# Nanobody substitutions at a helix and loop of a Salinicoccus roseus minor capsid protein

An asparagine in a loop just beyond a helix marks this site on the minor capsid protein of Salinicoccus roseus, and CDR2 of the starting nanobody gathers around it. All structures and binding changes described here are computed, and none is measured in the laboratory.

Target sequence: MFVESLVNHINANTDLNVSMNIRTEDSVLLRIAPSSPDPFNMDMQHSKNFSFQILTKHSNQFLAYSWIEQISQLLHGLSYSDIQDDDYNLIVLEETTSPNFVETNSSNQHIYTAIYNAEIIRK

Starting nanobody: QVQLVESGGGLVQAGGSLRLSCAASGFTFSTHKMHWYRQAPGKEREWVAAISYEDDIPHYADSVKGRFTISRDNAKNTVYLQMNSLKPEDTAVYYCNVREYYGGYLVADYWGQGTQVTVSA

Predicted complex (target, then binder):
């Protein structure tokens, strides 16, 4: 669905391997975050919002940061035509939490995160 | 000096198969994500597939998913694109691509010369 098209776009336009599956090795995770209720239910706009979180982890802290910064740079420039999805166009993507350090876990992997809100509209 | 050399293109009937190769040199192949792009006459270059260097995980454009398979051989510094069930709309010049980043910023973008794939109806 649209989140899969988003993941595909990130993988096409970065040197990263983003997936929605949690991994123990150094990795980049995209997961759906809790989102606000849909602000529309009966009008012709067909617009909806969802939030997602990027988590990078790497034993090299510069790489963990570089990975999330690469995604942040890509996502800042998106327009509705940049994501190819059969059902929806992207209207706007907002970085609601900029890349920041989360923790160093017990496996000595450094973790960074950023949070985004996407507004999409039915074609 | 980074070099990417594509080969394996040709003329094939619809429903047929081709295997493209891209020989790479001048960088550490085993630590770089590799991409295939294509460009049909009069159209913009479009992304086709990518393969990560970590666990060789592939990614595909929707238009080729299930028909194309990307793979890599780190011992030969070569990335492959197996193209099955070819359609006339797959007709294009196919390019191999690798990118270099410093931090979050693209610092270099390398392309091969391309290989022509022509799919006849």
């Amino acid at each position: 669905m649209f989140v899969e098209s988003l993941v595909n776009h990130i993988n096409a336009n970065t040197d990263l391997n983003v997936s929605m599956n949690i991994r123990t090795e150094d990795s980049v995770l995209l997961r759906i975050a809790p989102s606000s209720p849909d602000p529309f239910n009966m009008d012709m706009q067909h617009s909806k919002n969802f939030s997602f979180q990027i988590l990078t982890k790497h034993s090299n802290q510069f790489l963990a940061y570089s990975w999330i910064e690469q995604i942040s740079q890509l996502l800042h420039g998106l327009s509705y035509s940049d994501i190819q999805d059969d059902d929806y166009n992207l209207i706007v993507l907002e970085e609601t939490t900029s890349p920041n350090f989360v923790e160093t876990n017990s496996s000595n992997q450094h973790i960074y995160t950023a949070i985004y809100n996407a507004e999409i509209i039915r074609k | 000096q980074v070099q990417l050399v594509e080969s394996g293109g040709g003329l094939v009937q619809a429903g047929g198969s081709l295997r493209l190769s891209c020989a790479a040199s001048g960088f550490t192949f085993s630590t770089h994500k590799m991409h295939w792009y294509r460009q049909a006459p009069g159209k913009e270059r479009e992304w086709v597939a990518a393969i990560s260097y970590e666990d060789d995980i592939p990614h595909y454009a929707d238009s080729v998913k299930g028909r194309f398979t990307i793979s890599r051989d780190n011992a030969k510094n070569t990335v492959y694109l197996q193209m099955n069930s070819l359609k006339p709309e797959d007709t294009a010049v196919y390019y191999c691509n690798v990118r270099e980043y410093y931090g979050g910023y693209l610092v270099a973008d390398y392309w091969g010369q391309g290989t022509q794939v022509t799919v006849s109806a």

Numbering is sequential along each chain, with no antibody scheme applied. The asparagine is target Asn17, and the preceding helix carries Asn8, Asn11, Ala12 and Asn13. All substitutions are in the binder.

## 1. P58T + R99K

Binder Pro58 in CDR2 has no steady contact, while Arg99 in CDR3 hydrogen-bonds to the backbone of target Ala12. The pair is predicted to be beneficial for binding and is carried forward. Thr58 also stays clear of the target, and Lys99 only grazes Ala12. Binder Asp55 is no longer close to target Glu25, which may ease repulsion, but Asp62 approaches target Glu4, so the contacts offer no clear explanation.

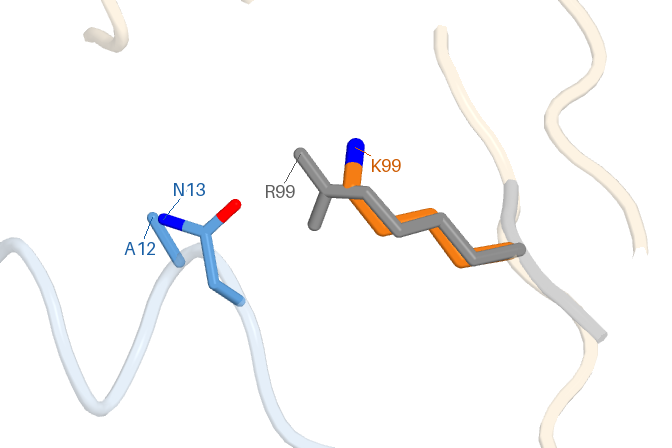
R99K near target Ala12 and Asn13, with the old binder laid onto the new pose, the old side chain in gray, the new in orange and target residues in blue. Each close-up shows one of several predicted models, with close polar atoms joined by dashes; only those that persist from model to model count as bonds in the text.

## 2. K33F + S52I

Binder Lys33 in CDR1 hydrogen-bonds to the backbone of target Asn11, Thr14 and Leu16, and Ser52 in CDR2 bonds to Asn17. The substitutions likely make a far looser binder than the best design so far. No reliable pose emerges. Lysine's ammonium group suits backbone carbonyls at a helix end, and neither new side chain can donate a hydrogen bond, so either could be responsible.

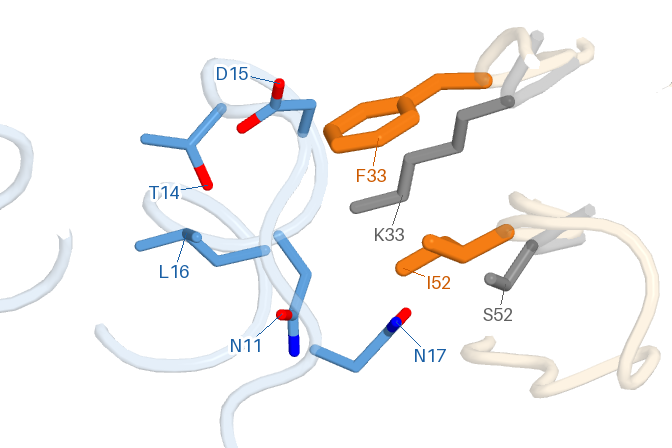
K33F + S52I laid onto the earlier design's pose, beside target Asn11 and Thr14 to Asn17.

## 3. H59T + G103Q

Binder His59 in CDR2 hydrogen-bonds to target Asn11 and Asn17, whereas Gly103 in CDR3 has no steady contact. The variant's affinity is estimated to be lower than that of the best design so far. Thr59 merely rests against Asn11, and Gln103 finds no partner. Threonine may be too short to maintain the polar contacts.

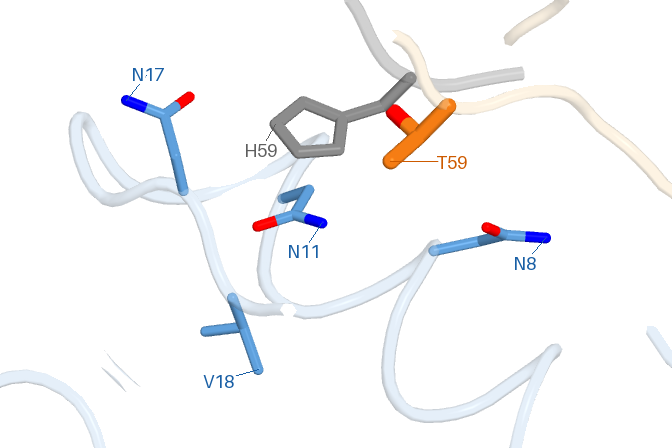
H59T with target Asn8, Asn11, Asn17 and Val18.

## 4. I57Y + G104S

Binder Ile57 in CDR2 lies against target Asn17, and Gly104 in CDR3 brushes Gln70. Grafting the pair onto the best design so far greatly loosens its predicted grip. The complex cannot be modelled with confidence. Tyrosine may crowd Asn17, or serine may restrict the CDR3 backbone.

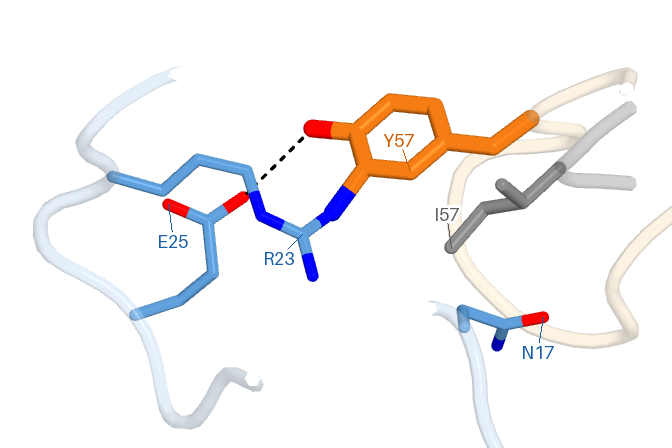
I57Y with target Asn17, Arg23 and Glu25.

## 5. H35L + Y101Q

Binder His35 in CDR1 contacts target Ala12. Tyr101 in CDR3 covers Asn13 to Asp15 and hydrogen-bonds to the backbone of Asn13 and Thr14. In the prediction, the pair appears to compromise binding severely. With no dependable pose, the loss of the ring over the helix end is a plausible cause, but H35L may also contribute.

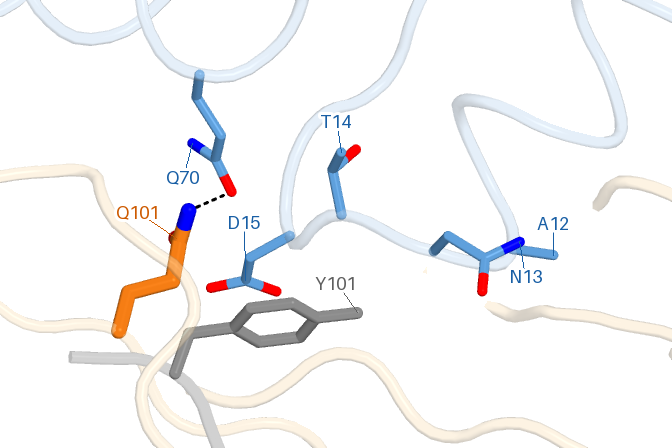
Y101Q with target Ala12 to Asp15 and Gln70.

## 6. S52A + I57T

Binder Ser52 hydrogen-bonds to target Asn17, and Ile57 lies against it. The pair is predicted to be detrimental to binding. Both smaller residues still touch Asn17, but the serine's bond is gone and the pose shifts. Binder Asp55 gains a bond to Asn17, which apparently does not make up for the looser fit.

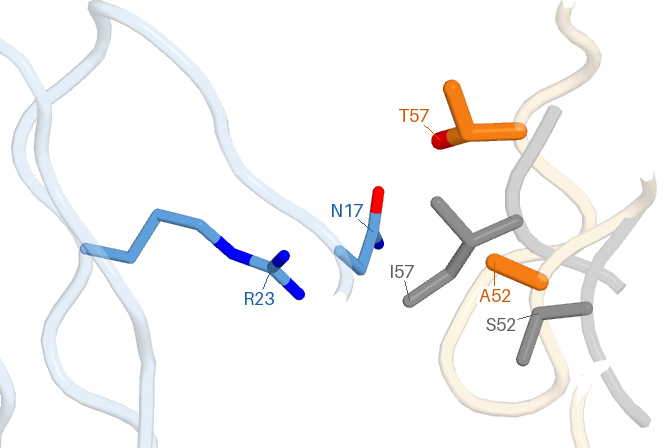
S52A + I57T with target Asn17 and Arg23.

## 7. I57L + G104H

Binder Ile57 contacts target Asn17, while Gly104 only skims Gln70. These substitutions likely make the binder neither tighter nor looser, and they are not kept. Leu57 preserves the Asn17 contact, as suits a similarly sized aliphatic residue. His104 meets Gln70 and Gln73 while binder Tyr105 loses Gln73, possibly an even exchange.

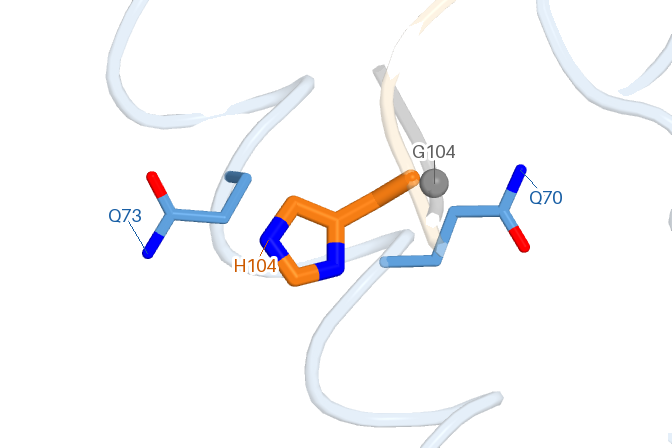
G104H with target Gln70 and Gln73.

## 8. S52T + H59M

Binder Ser52 and His59 both hydrogen-bond to target Asn17, and His59 also bonds to Asn11. Estimated affinity is far below that of the best design so far, and the placement is uncertain. Methionine is a poor partner for asparagine amides, while threonine's extra methyl group may not fit at position 52.

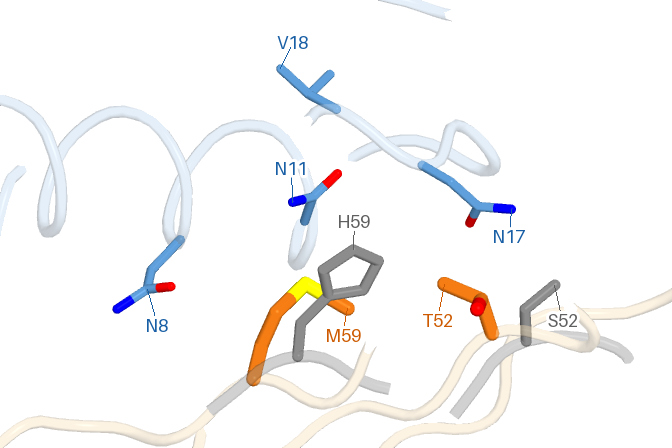
S52T + H59M with target Asn8, Asn11, Asn17 and Val18.

## 9. K99S + G104L

Binder Lys99 and Gly104 make only glancing contact with target Ala12 and Gln70, respectively. Introducing the pair sharply loosens the predicted grip, leaving no credible pose. Such light contacts do not explain the loss. Position 104 has already accommodated histidine, so bulk alone is an unlikely cause.

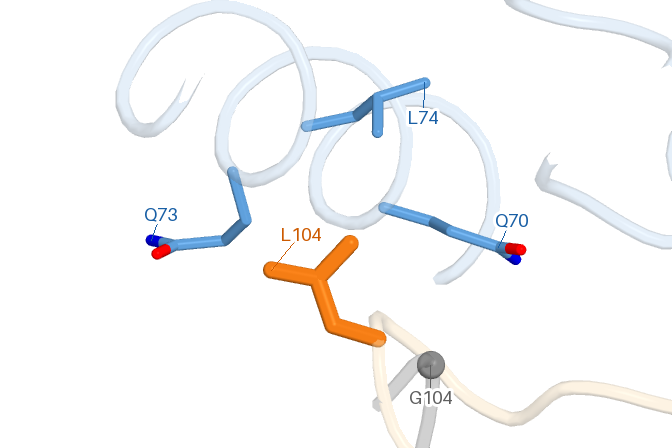
G104L with target Gln70, Gln73 and Leu74.

## 10. Y53E + Y101F

Binder Tyr53 in CDR2 has no steady contact, while Tyr101 covers target Asn13 to Asp15 and bonds to the backbone there. The pair appears to boost predicted binding and joins the best design so far. Glu53 hydrogen-bonds to Asn17 as binder His59 loses its bond to that residue. Phe101 keeps the packing without a hydroxyl. Binder Asp56 gains a salt bridge with target Arg23, although it also nears Glu25. The new polar contacts may account for the gain.

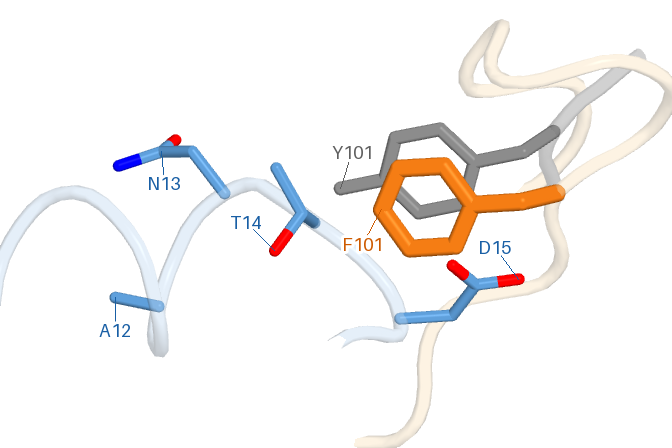
Y101F with target Ala12 to Asp15.

## 11. K33L + F101L

Binder Lys33 bonds to the backbone of target Asn11, Thr14 and Leu16, and Phe101 lies across Asn13 to Asp15. The pair is predicted to be strongly detrimental to binding, and no trustworthy pose results. Leucine offers neither the lysine's hydrogen bonds nor the ring's flat face, so both changes probably weaken the hold on the helix end.

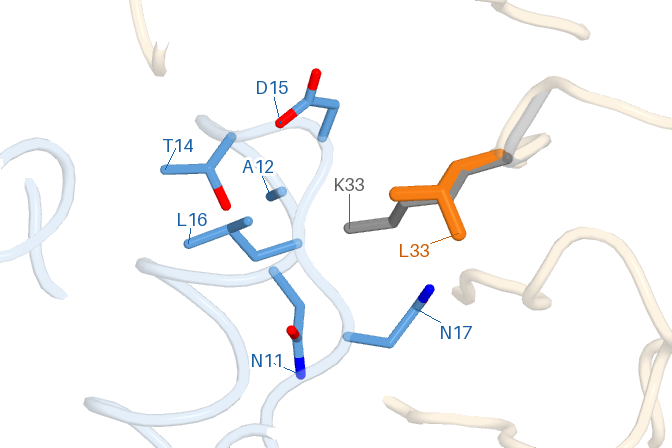
K33L on the earlier design's pose, with target Asn11, Ala12 and Thr14 to Asn17.

## 12. S52Y + F101L

Binder Ser52 now rests against target Asn17, and Phe101 covers Asn13 to Asp15. The substitutions likely make a much looser binder, again without a settled pose. Tyrosine may be too large for position 52. F101L is shared with the previous variant, which casts suspicion on it without isolating it.

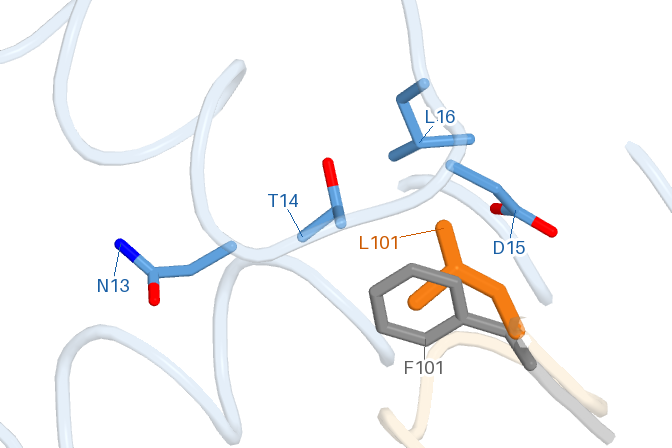
F101L on the earlier design's pose, with target Asn13 to Leu16.

## 13. F101Y + Y105M

Binder Phe101 contacts target Asn13 to Asp15, and Tyr105 in CDR3 grazes Gln73. Estimated affinity is close to that of the best design so far, which stays in place. Tyr101 restores the backbone bonds to Asn13 and Thr14, and Met105 has no steady contact. The ring thus seems to matter more than its hydroxyl.

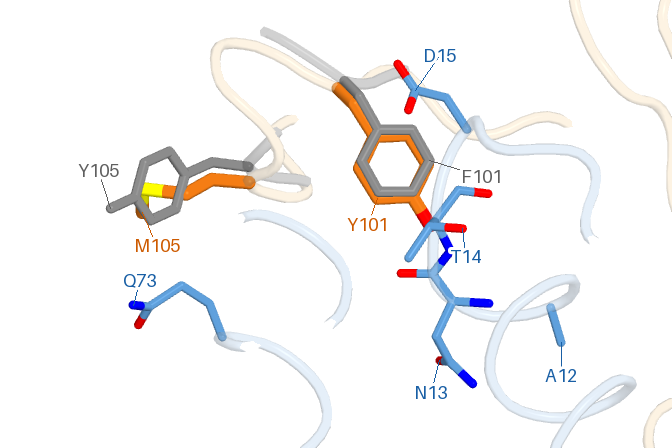
F101Y + Y105M with target Ala12 to Asp15 and Gln73.

## 14. H59N + Y105R

Binder His59 hydrogen-bonds to target Asn11 and the Val18 backbone, while Tyr105 is marginally in contact with Gln73. Adding the pair greatly improves the predicted grip, and both substitutions are retained. Asn59 keeps only the Asn11 interaction, and Arg105 has no steady partner. Binder Asp62 leaves target Glu4 and settles against Asp86, though near the like-charged Asp87. The compact amide may let the binder seat better, but neither substitution is isolated.

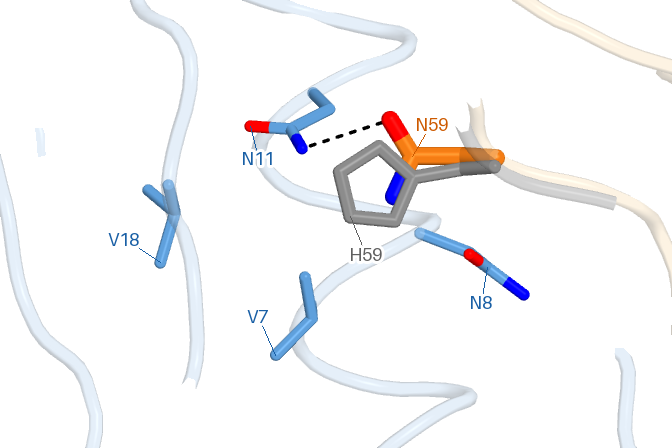
H59N with target Val7, Asn8, Asn11 and Val18.

## 15. D56N + F101I

Binder Asp56 in CDR2 forms a salt bridge with target Arg23 close to Glu25, and Phe101 spans Asn13 to Asp15. In the prediction, the pair appears to compromise binding. Neutral Asn56 hardly reaches either charged residue, and Ile101 loses Asn13. The missing salt bridge and reduced coverage probably outweigh any relief from repulsion.

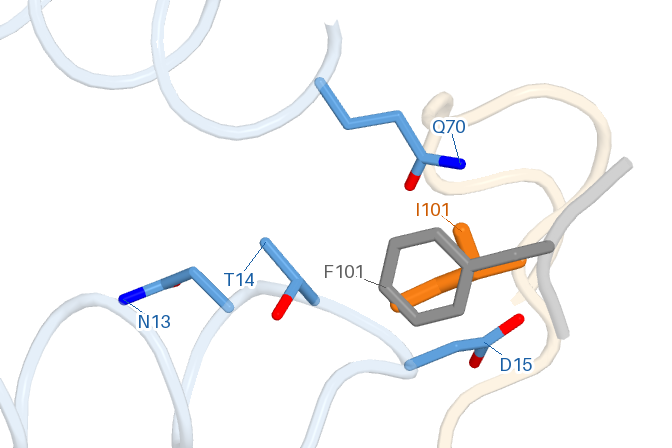
F101I with target Asn13 to Asp15 and Gln70.

## 16. N59H + K99R

Binder Asn59 hydrogen-bonds to target Asn11, and Lys99 lightly touches Ala12. Restoring both starting residues is predicted to be strongly detrimental to binding. His59 adds bonds to Asn8 and the Val18 backbone, and Arg99 bonds to the Ala12 backbone. However, binder Trp47 loses Ala12, and Asp62 leaves Asp86 for the vicinity of Glu4. The larger side chains may gain hydrogen bonds at the expense of overall fit.

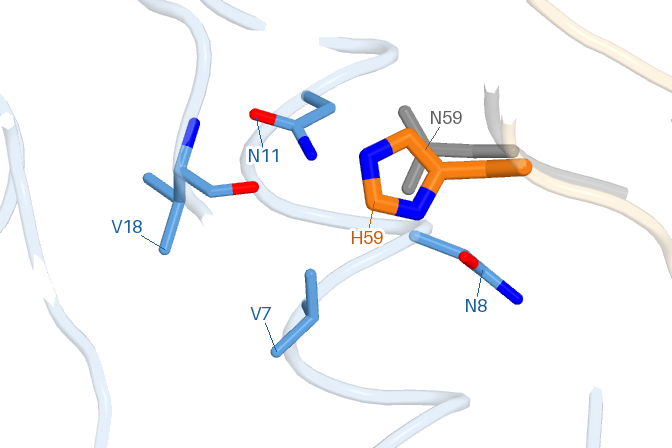
N59H with target Val7, Asn8, Asn11 and Val18.

## 17. K33Q + H35N

Binder Lys33 bonds to the backbone of target Asn11, Thr14 and Leu16, and His35 contacts Ala12. The substitutions likely make a far looser binder, with no convincing pose. Glutamine can donate hydrogen bonds but lacks lysine's charge and reach, so polarity alone may be insufficient. H35N could also contribute.

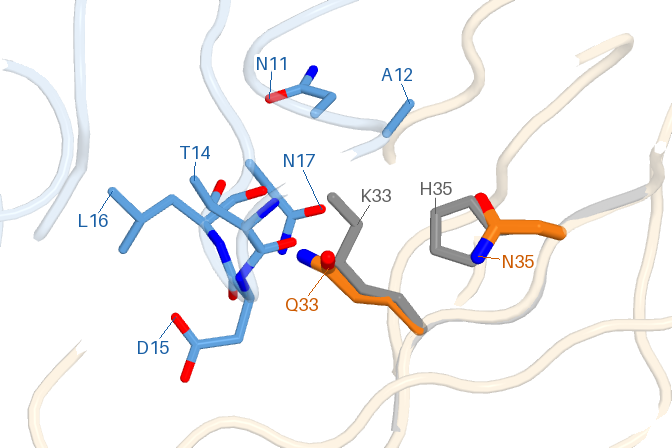
K33Q + H35N on the earlier design's pose, with target Asn11, Ala12 and Thr14 to Asn17.

## The final design

The best design is variant 14, which carries Y53E + P58T + H59N + R99K + Y101F + Y105R. It is predicted to bind far better than the starting nanobody, with a confidently modelled interface.

Final sequence: QVQLVESGGGLVQAGGSLRLSCAASGFTFSTHKMHWYRQAPGKEREWVAAISEEDDITNYADSVKGRFTISRDNAKNTVYLQMNSLKPEDTAVYYCNVKEFYGGRLVADYWGQGTQVTVSA

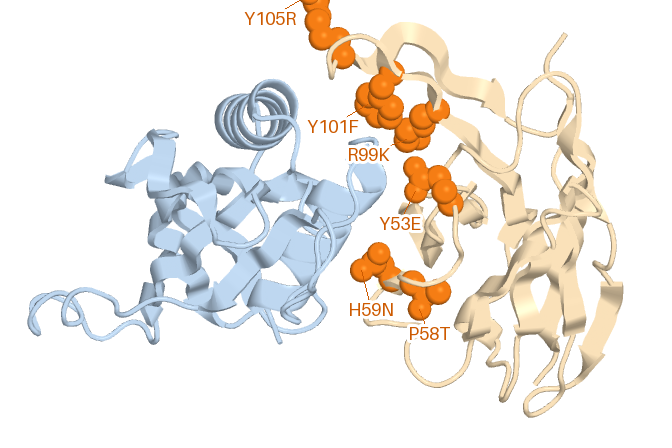
The whole final complex, with the target in pale blue, the binder in pale orange and side chains that differ from the start as orange spheres.

## What the target wants from a binder

Because substitutions come in pairs, preferences at single positions are inferences. At the target's helix end, the predictions favor binder Lys33 against the backbone of Asn11, Thr14 and Leu16, and phenylalanine or tyrosine at position 101 across Asn13 to Asp15. Binder His35 and Trp47 cover target Ala12, while Asn59 bonds to Asn11, preferably alongside Lys99.

Around target Asn17, they favor a small serine at binder position 52, a hydrogen-bonding glutamate at 53 and isoleucine or leucine at 57, with Asp56 facing target Arg23. The framework adds a salt bridge from Lys65 to target Glu4 and backbone bonds from Tyr60 to Asn8 and from Trp47 to Gln84.

The predictions disfavor replacing Lys33 or His35, enlarging Ser52, removing the ring at 101, and placing threonine or methionine at 59. Extra hydrogen bonds bring no predicted advantage when the surrounding packing is lost.